A tyrosine on a short helix, flanked by aspartate-rich loops, marks one face of the CIDE-N domain of mouse DNA fragmentation factor subunit alpha, the target of this nanobody.

Target sequence: PLKPCLLRRNHSRDQHGVAASSLEELRSKACELLAIDKSLTPITLVLAEDGTIVDDDDYFLCLPSNTKFVALACNEKWIY

Starting nanobody: ELQLVESGGGLVQAGGSLTVSCAASGRTLFDSPSGWSRQAPGKERELVAVIRPRGGTHYADTVKGRFTISRDNAKNTLYLQMNSLKPEDTAMYYCAAFFRDYGLTKYWGQGTQVTVSG

This is the structural model for those sequences.
Amino acid sequence: PLKPCLLRRNHSRDQHGVAASSLEELRSKACELLAIDKSLTPITLVLAEDGTIVDDDDYFLCLPSNTKFVALACNEKWIY
Amino acid sequence: ELQLVESGGGLVQAGGSLTVSCAASGRTLFDSPSGWSRQAPGKERELVAVIRPRGGTHYADTVKGRFTISRDNAKNTLYLQMNSLKPEDTAMYYCAAFFRDYGLTKYWGQGTQVTVSG
């Protein structure tokens, strides 16, 4: 089933709604929605709240709907 | 090396309560997300509760409001308090840890059986 999620880039306040059933799908949609250059892939998804990396599908599916994620391109560091 | 030992399972009547525990050794459990999965016979494993290094918790909709995850960092031990138990909560309960080695590594213990009778 698709899980609604909120996505933004680091340093951005612009959030985008997206639905995804897996982390692979969420990463793909993040690149499209946030205009992340595919040469910077794979991206890292972290929780906006505290920077916890989300890279396990079971963990992703346990999270609530509309969880806020920050997409980090290769070599970006999460900033509060 | 990480070892996870679950305990506290047993037989309980519907509506009852039970706490399961997971003692970890070899590495600290709490530098990464950790939690509880369950698997009933013939069903897929379901991650039901997670606690994050900074204390945030998440629950599957099937257990939200009834289960509480907690931890004792000094004892390197994870807990799951299960209230208002239903027969559909019957499952083997596994402690889960999500370490950030090179690549994702997910670990489980051997599990503790929880059986809820009506």
């Amino acid at each position: 089933p698709l899980k609604p999620c909120l996505l933004r880039r680091n340093h951005s306040r612009d959030q985008h709604g997206v639905a995804a059933s897996s982390l692979e799908e969420l990463r793909s949609k993040a690149c499209e929605l946030l205009a992340i250059d595919k040469s910077l892939t794979p991206i890292t998804l972290v929780l906006a709240e505290d920077g916890t990396i989300v890279d396990d599908d079971d963990y992703f599916l346990c999270l609530p709907s509309n969880t806020k994620f920050v997409a980090l391109a290769c070599n970006e560091k999460w900033i509060y | 090396e990480l070892q996870l030992v679950e305990s506290g399972g047993g037989l309980v009547q519907a509506g009852g309560s039970l706490t399961v525990s997971c003692a970890a050794s070899g590495r600290t459990l709490f530098d990464s997300p950790s939690g509880w999965s369950r698997q009933a016979p013939g069903k897929e494993r379901e991650l039901v509760a997670v606690i994050r290094p900074r204390g945030g918790t998440h629950y599957a909709d099937t257990v939200k409001g009834r289960f509480t995850i907690s931890r004792d960092n000094a004892k390197n031990t994870l807990y799951l308090q299960m209230n208002s138990l239903k027969p559909e909560d019957t499952a083997m309960y596994y402690c889960a840890a999500f370490f950030r080695d090179y690549g994702l590594t997910k670990y489980w213990g051997q599990g503790t059986q929880v059986t809820v009778s009506g």

All structures and binding effects here are computed, and only experiments could confirm them. Numbering is sequential along each chain, without an antibody scheme. Each mutant is made from the best design so far, called the incumbent, and every replacement is in the binder.

Does predicted binding drop with Arg52Thr in CDR2 and Phe98Tyr in CDR3? The starting design has no reliable placement on the target, so neither old residue has assignable contacts. Yes, it probably drops. The mutant is also unplaced, leaving no contacts to explain the result.

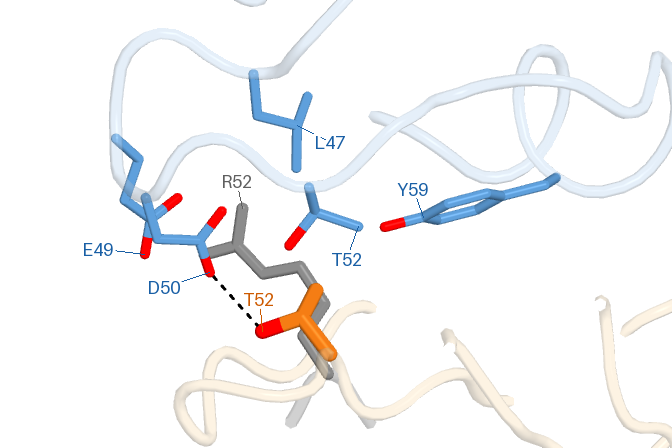
Arg52Thr near target Glu49, Asp50 and Tyr59, with the old side chain gray, the new one orange and target residues blue. Only one of the repeated predictions is pictured each time, with dashes for its possible hydrogen bonds; the text follows the consensus of the predictions, so the two can differ.

How does a mutant with Val50Leu in CDR2 and Arg100Met in CDR3 compare with the starting design? It probably binds more weakly, by prediction. One side chain grows and another loses its charge, but without a dependable complex neither can be blamed.

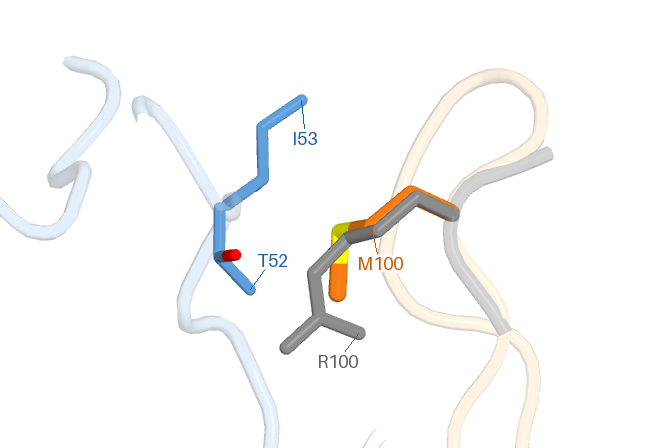
Arg100Met near target Thr52 and Ile53, with the old binder laid onto the new pose.

Is Arg52Leu with Lys106Phe in CDR3 expected to enhance affinity, reduce it or be neutral? It probably reduces it, and the starting design stays. Losing two positive charges may suit an acidic surface poorly, though no trustworthy structure backs that inference.

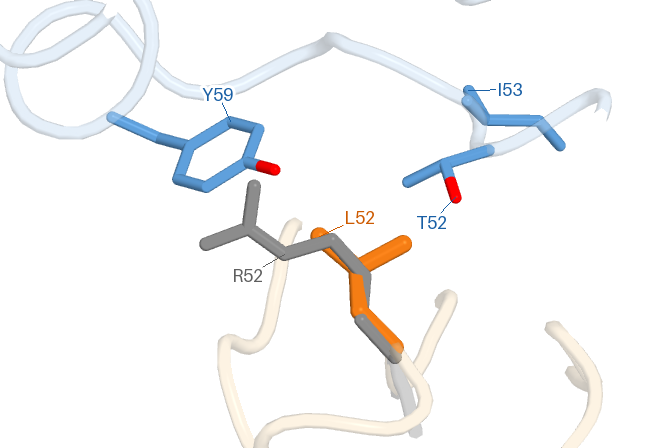
Arg52Leu near target Thr52, Ile53 and Tyr59, with the old binder overlaid on the new pose.

Would His58Asn in CDR2, together with Phe98Tyr, tend to improve or spoil binding? It greatly improves predicted binding, and this mutant becomes the incumbent. The nanobody now has a defined placement: its Asn58 hydrogen-bonds to target Tyr59 and rests against that ring and Leu63, while its Tyr98 meets target Asp56. A compact amide may fit beside the tyrosine better than histidine does, but the replacements arrive together and share the credit.

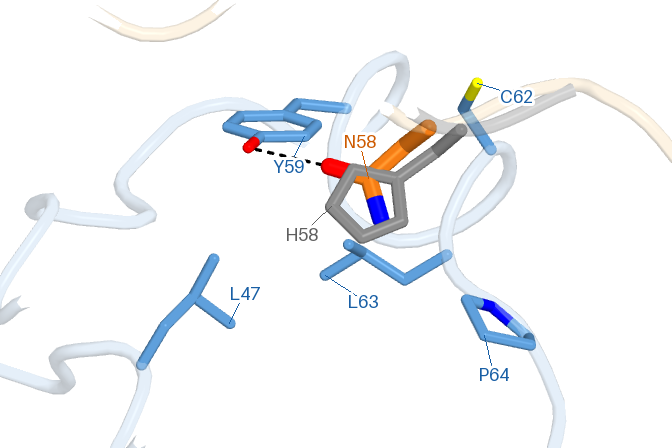
His58Asn among target Leu47, Tyr59, Cys62, Leu63 and Pro64.

Is it true or false that Val50Met with Tyr98Lys costs binding? The valine lies against target Tyr59, and the tyrosine against target Asp56. False; predicted binding is about the same, and the incumbent stays. Both new residues keep those partners, and Lys98 adds a salt bridge to target Asp55. Elsewhere, binder Arg52 gains a hydrogen bond to target Tyr59 while binder Asn58 leaves target Leu63, so gains and losses may cancel.

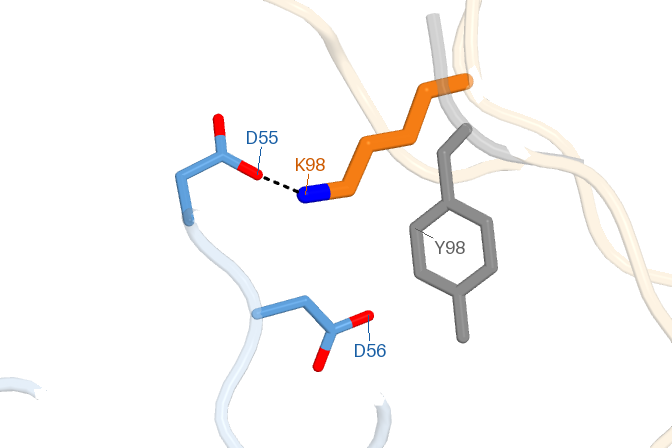
Tyr98Lys beside target Asp55 and Asp56.

Does binding drop with Pro33Asn in CDR1 and Arg52Tyr? The proline only grazes target Thr52, while the arginine forms salt bridges with target Glu49 and Asp50 and lies along Leu47 and Thr52. Yes, predicted binding drops sharply, and the placement becomes uncertain. Tyrosine cannot replace the charge pairing, a plausible cause, although losing the rigid proline may contribute.

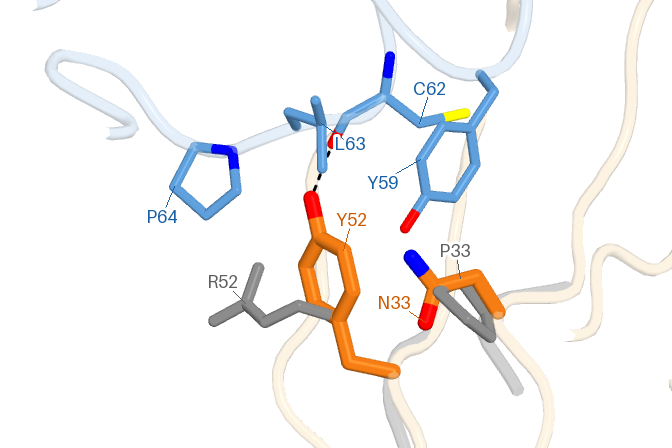
Arg52Tyr and Pro33Asn with target Tyr59, Cys62, Leu63 and Pro64, the old binder laid onto the new pose.

How does Arg52Thr with Arg100Tyr compare with the incumbent? The first arginine pairs with target Glu49 and Asp50, while the second pairs with target Asp55 and touches Ile53. The mutant is predicted to bind far more weakly, with no settled position. Removing salt bridges from two parts of the acidic loop is a likely reason, but this pair cannot show which loss matters more.

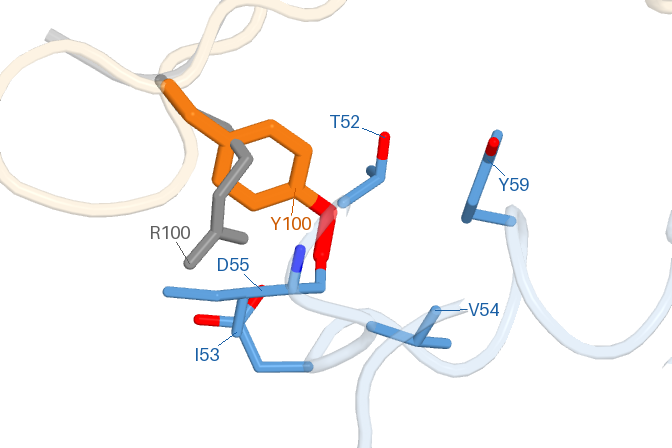
Arg100Tyr near target Thr52, Ile53, Val54 and Asp55, with the old binder overlaid on the new pose.

Is Tyr98His with Arg100Phe enhancing, reducing or neutral? The tyrosine touches target Asp56, and the arginine engages target Ile53 and Asp55. The predicted effect on affinity is neutral, so neither is kept. His98 hydrogen-bonds to target Asp56, and Phe100 lies over both aspartates. The salt bridge from binder position 100 thus appears dispensable, at least when other contacts take its place.

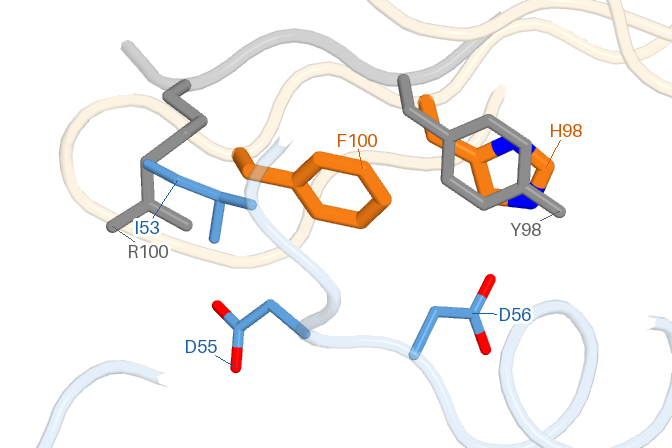
Arg100Phe and Tyr98His beside target Ile53, Asp55 and Asp56.

Would Arg54Asn in CDR2 with Tyr98Trp improve or spoil binding? This arginine only brushes target Asp50, Trp78 and Tyr80, and the tyrosine rests on target Asp56. The prediction suggests neither, and the incumbent stands. Asn54 hydrogen-bonds to target Asp50, Trp98 keeps the Asp56 contact, and binder Arg45 gains a salt bridge to target Asp58. Both replaced positions seem accommodating, and extra polar contacts need not bring a net gain.

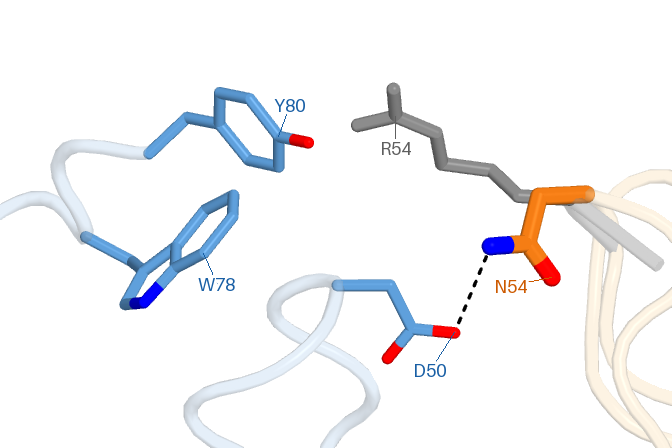
Arg54Asn near target Asp50, Trp78 and Tyr80.

True or false: would Ser32Gly in CDR1 with Arg52Thr cost binding? The serine has no lasting target contact, whereas the arginine bridges target Glu49 and Asp50. True; much of the predicted binding is lost, along with any clear placement. Threonine, short and uncharged, cannot make those bridges, though glycine might also loosen CDR1.

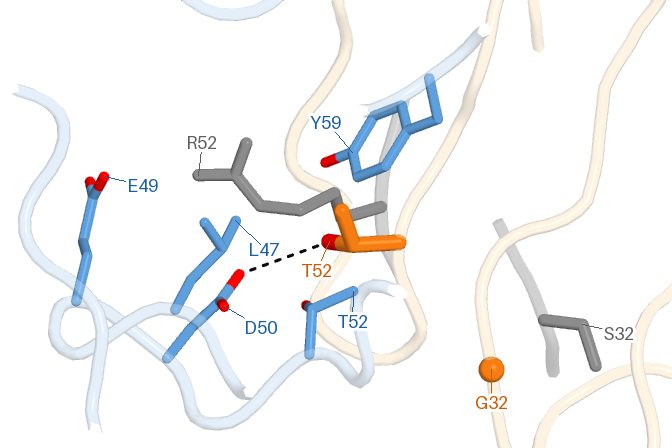
Arg52Thr and Ser32Gly with target Leu47, Glu49, Asp50, Thr52 and Tyr59.

Does binding drop when Arg100Tyr comes with Tyr102Asp in CDR3? The arginine contacts target Ile53 and Asp55, while Tyr102 has no steady partner. No, predicted binding climbs, and both replacements enter the incumbent. Tyr100 lies against the same two residues and hydrogen-bonds to the Ile53 backbone, and binder Tyr98 gains a hydrogen bond to target Asp56. These bonds may explain the gain, although Asp102, still without a partner, could act indirectly. The earlier loss with Arg100Tyr now points toward its companion, Arg52Thr.

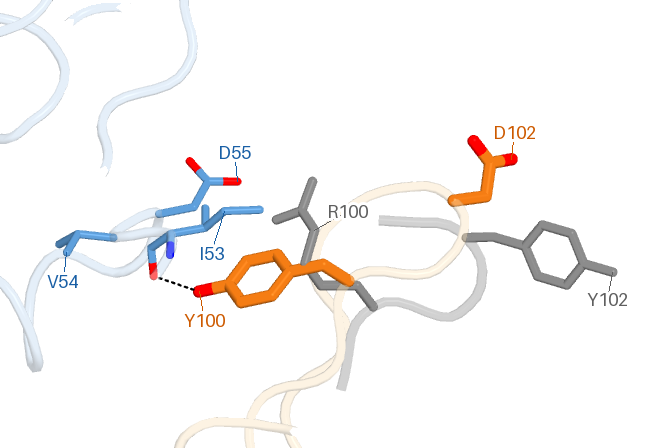
Arg100Tyr and Tyr102Asp with target Ile53, Val54 and Asp55.

How does Arg54Phe with Tyr100Phe compare with this incumbent? The arginine now touches target Asp50 and Tyr80, and the tyrosine holds target Ile53 and Asp55. Predicted binding is much the same, so nothing is carried forward. Phe54 keeps the Asp50 contact, and Phe100 stays against Ile53 without the hydrogen bond. The ring may therefore matter more than that bond, unless Phe54 masks a loss.

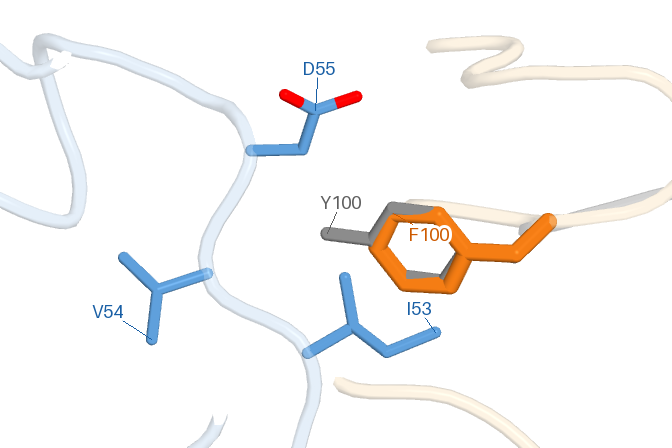
Tyr100Phe beside target Ile53, Val54 and Asp55.

Is Ser34Thr in CDR1 with Arg52Thr enhancing, reducing or neutral? The serine makes no consistent contact, and the arginine still pairs with target Glu49 and Asp50. It strongly reduces predicted affinity, and no reliable complex emerges. Since serine to threonine is a modest change, the missing salt bridges are the likelier cause.

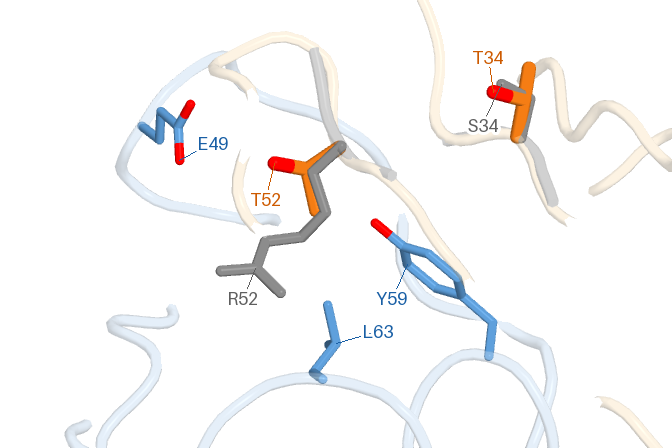
Arg52Thr and Ser34Thr with target Glu49, Tyr59 and Leu63, the old binder laid onto the new pose.

Would Val50Trp with Tyr98His tend to improve or spoil binding? The valine sits against target Tyr59, and the tyrosine hydrogen-bonds to target Asp56. It spoils predicted binding badly and leaves the placement unresolved. Histidine at binder position 98 is tolerated in an earlier mutant, so suspicion falls on tryptophan. A space that accepts valine or flexible methionine may not hold a rigid double ring.

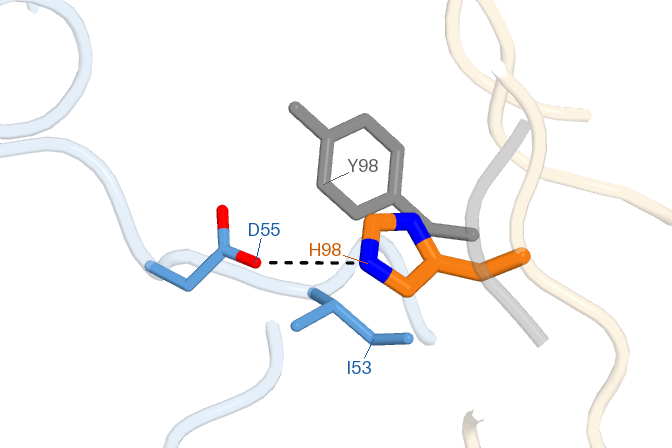
Tyr98His near target Ile53 and Asp55, with the old binder overlaid on the new pose.

Is it true that Asn58His with Tyr98Phe, restoring two starting residues, costs binding? The asparagine hydrogen-bonds to target Tyr59, and the tyrosine to target Asp56. True; the predicted loss is large, and the defined placement disappears. Phenylalanine lacks the hydroxyl, and histidine may fit poorly beside Tyr59. Since binder position 98 accepts several side chains, Asn58 may matter more, but all those side chains can donate a hydrogen bond, so the question stays open.

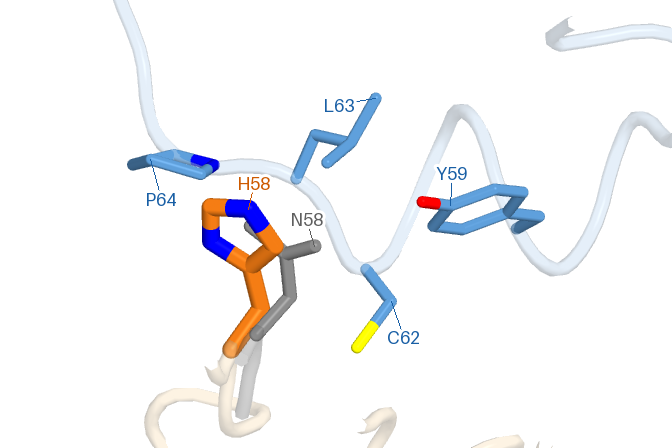
Asn58His near target Tyr59, Cys62, Leu63 and Pro64.

Does binding drop with Arg52Thr and Thr105Gln in CDR3? The arginine holds target Glu49 and Asp50, while Thr105 has no regular contact. Yes, computed binding falls steeply, with no dependable placement. Arg52Thr accompanies a loss whatever its companion, which strongly suggests that the arginine anchors the interface.

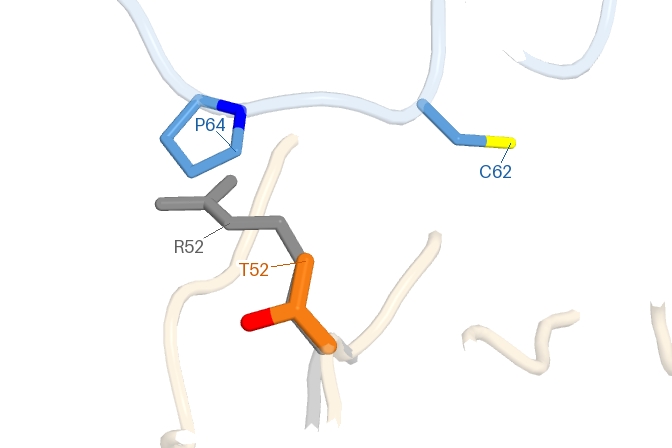
Arg52Thr with target Cys62 and Pro64, the old binder laid onto the new pose.

How does Pro53Asn in CDR2 with Lys106Arg compare with the incumbent? The proline skims target Thr52, and the lysine forms a salt bridge with target Asp56. The mutant is predicted to bind more weakly and is set aside. Arg106 keeps the bridge and adds a hydrogen bond to the target Asp55 backbone. However, binder Pro33 leaves target Thr52, and binder Tyr100 loses its bond to target Ile53. Either replacement may shift the loops enough to outweigh the added bond.

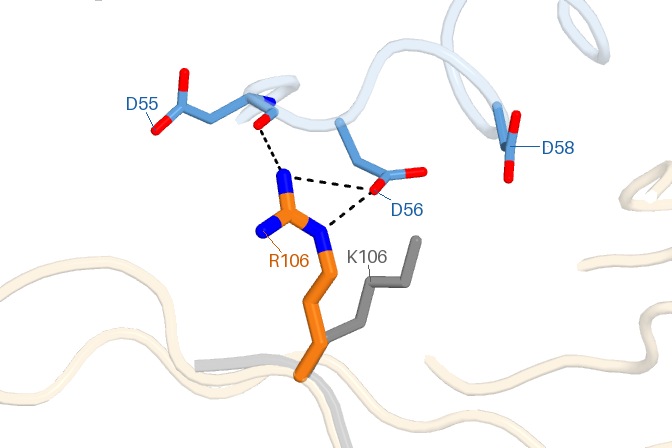
Lys106Arg beside target Asp55, Asp56 and Asp58.

Is Phe30Ser with Pro33Val, both in CDR1, enhancing, reducing or neutral? The phenylalanine has no stable contact, and the proline rests on target Thr52. It enhances predicted affinity, and the mutant becomes the incumbent. Val33 lies against target Tyr59, to which binder Arg52 now hydrogen-bonds. Binder Tyr98 trades its bond to target Asp56 for bonds to the backbone of Ile53 and Asp55. Closer enclosure of Tyr59 may explain the gain, though Ser30 could help without steadily touching the target.

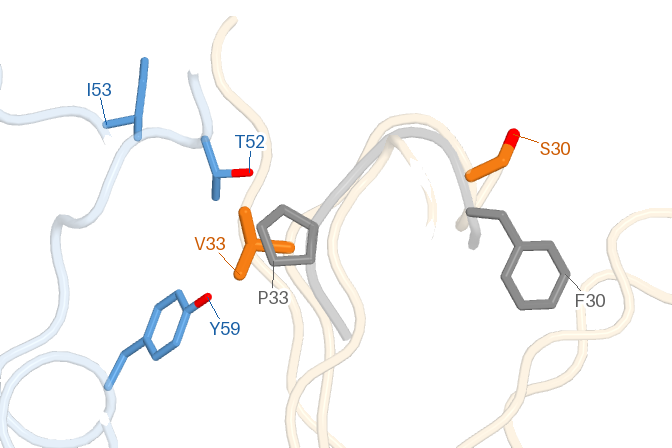
Pro33Val and Phe30Ser with target Thr52, Ile53 and Tyr59.

This mutant is the best design overall, carrying Phe30Ser, Pro33Val, His58Asn, Phe98Tyr, Arg100Tyr and Tyr102Asp. It is predicted to bind far better than the start, with moderate confidence in the interface.

Final nanobody: ELQLVESGGGLVQAGGSLTVSCAASGRTLSDSVSGWSRQAPGKERELVAVIRPRGGTNYADTVKGRFTISRDNAKNTLYLQMNSLKPEDTAMYYCAAYFYDDGLTKYWGQGTQVTVSG

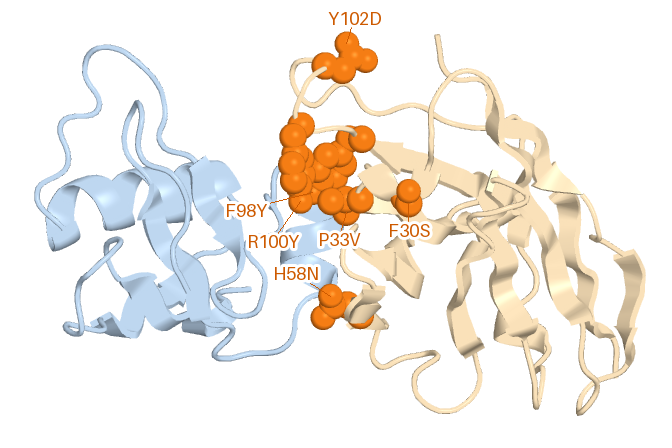
The whole final complex, with the target pale blue, the binder pale orange and side chains that differ from the start as orange spheres.

The predictions favor a binder that surrounds target Tyr59 and grips the acidic loop beside it. Around the ring, they favor modest hydrophobic side chains at binder Val33, Val50 and framework Leu47, with hydrogen bonds from Asn58 and Arg52. That arginine also pairs with target Glu49 and Asp50, and it is the best-supported requirement, although it is never replaced alone.

Along target Ile53 to Asp56, the predictions favor a hydrogen-bond donor such as tyrosine at binder position 98, an aromatic ring at 100, nonpolar contact from Leu104 and a positive charge from Lys106. Positive charge appears useful only where it is well placed, since binder positions 54 and 100 manage without it. The changes they disfavor, each seen within a pair, are losing Arg52, putting tryptophan at position 50, restoring His58 with Phe98, and combining Pro53Asn with Lys106Arg.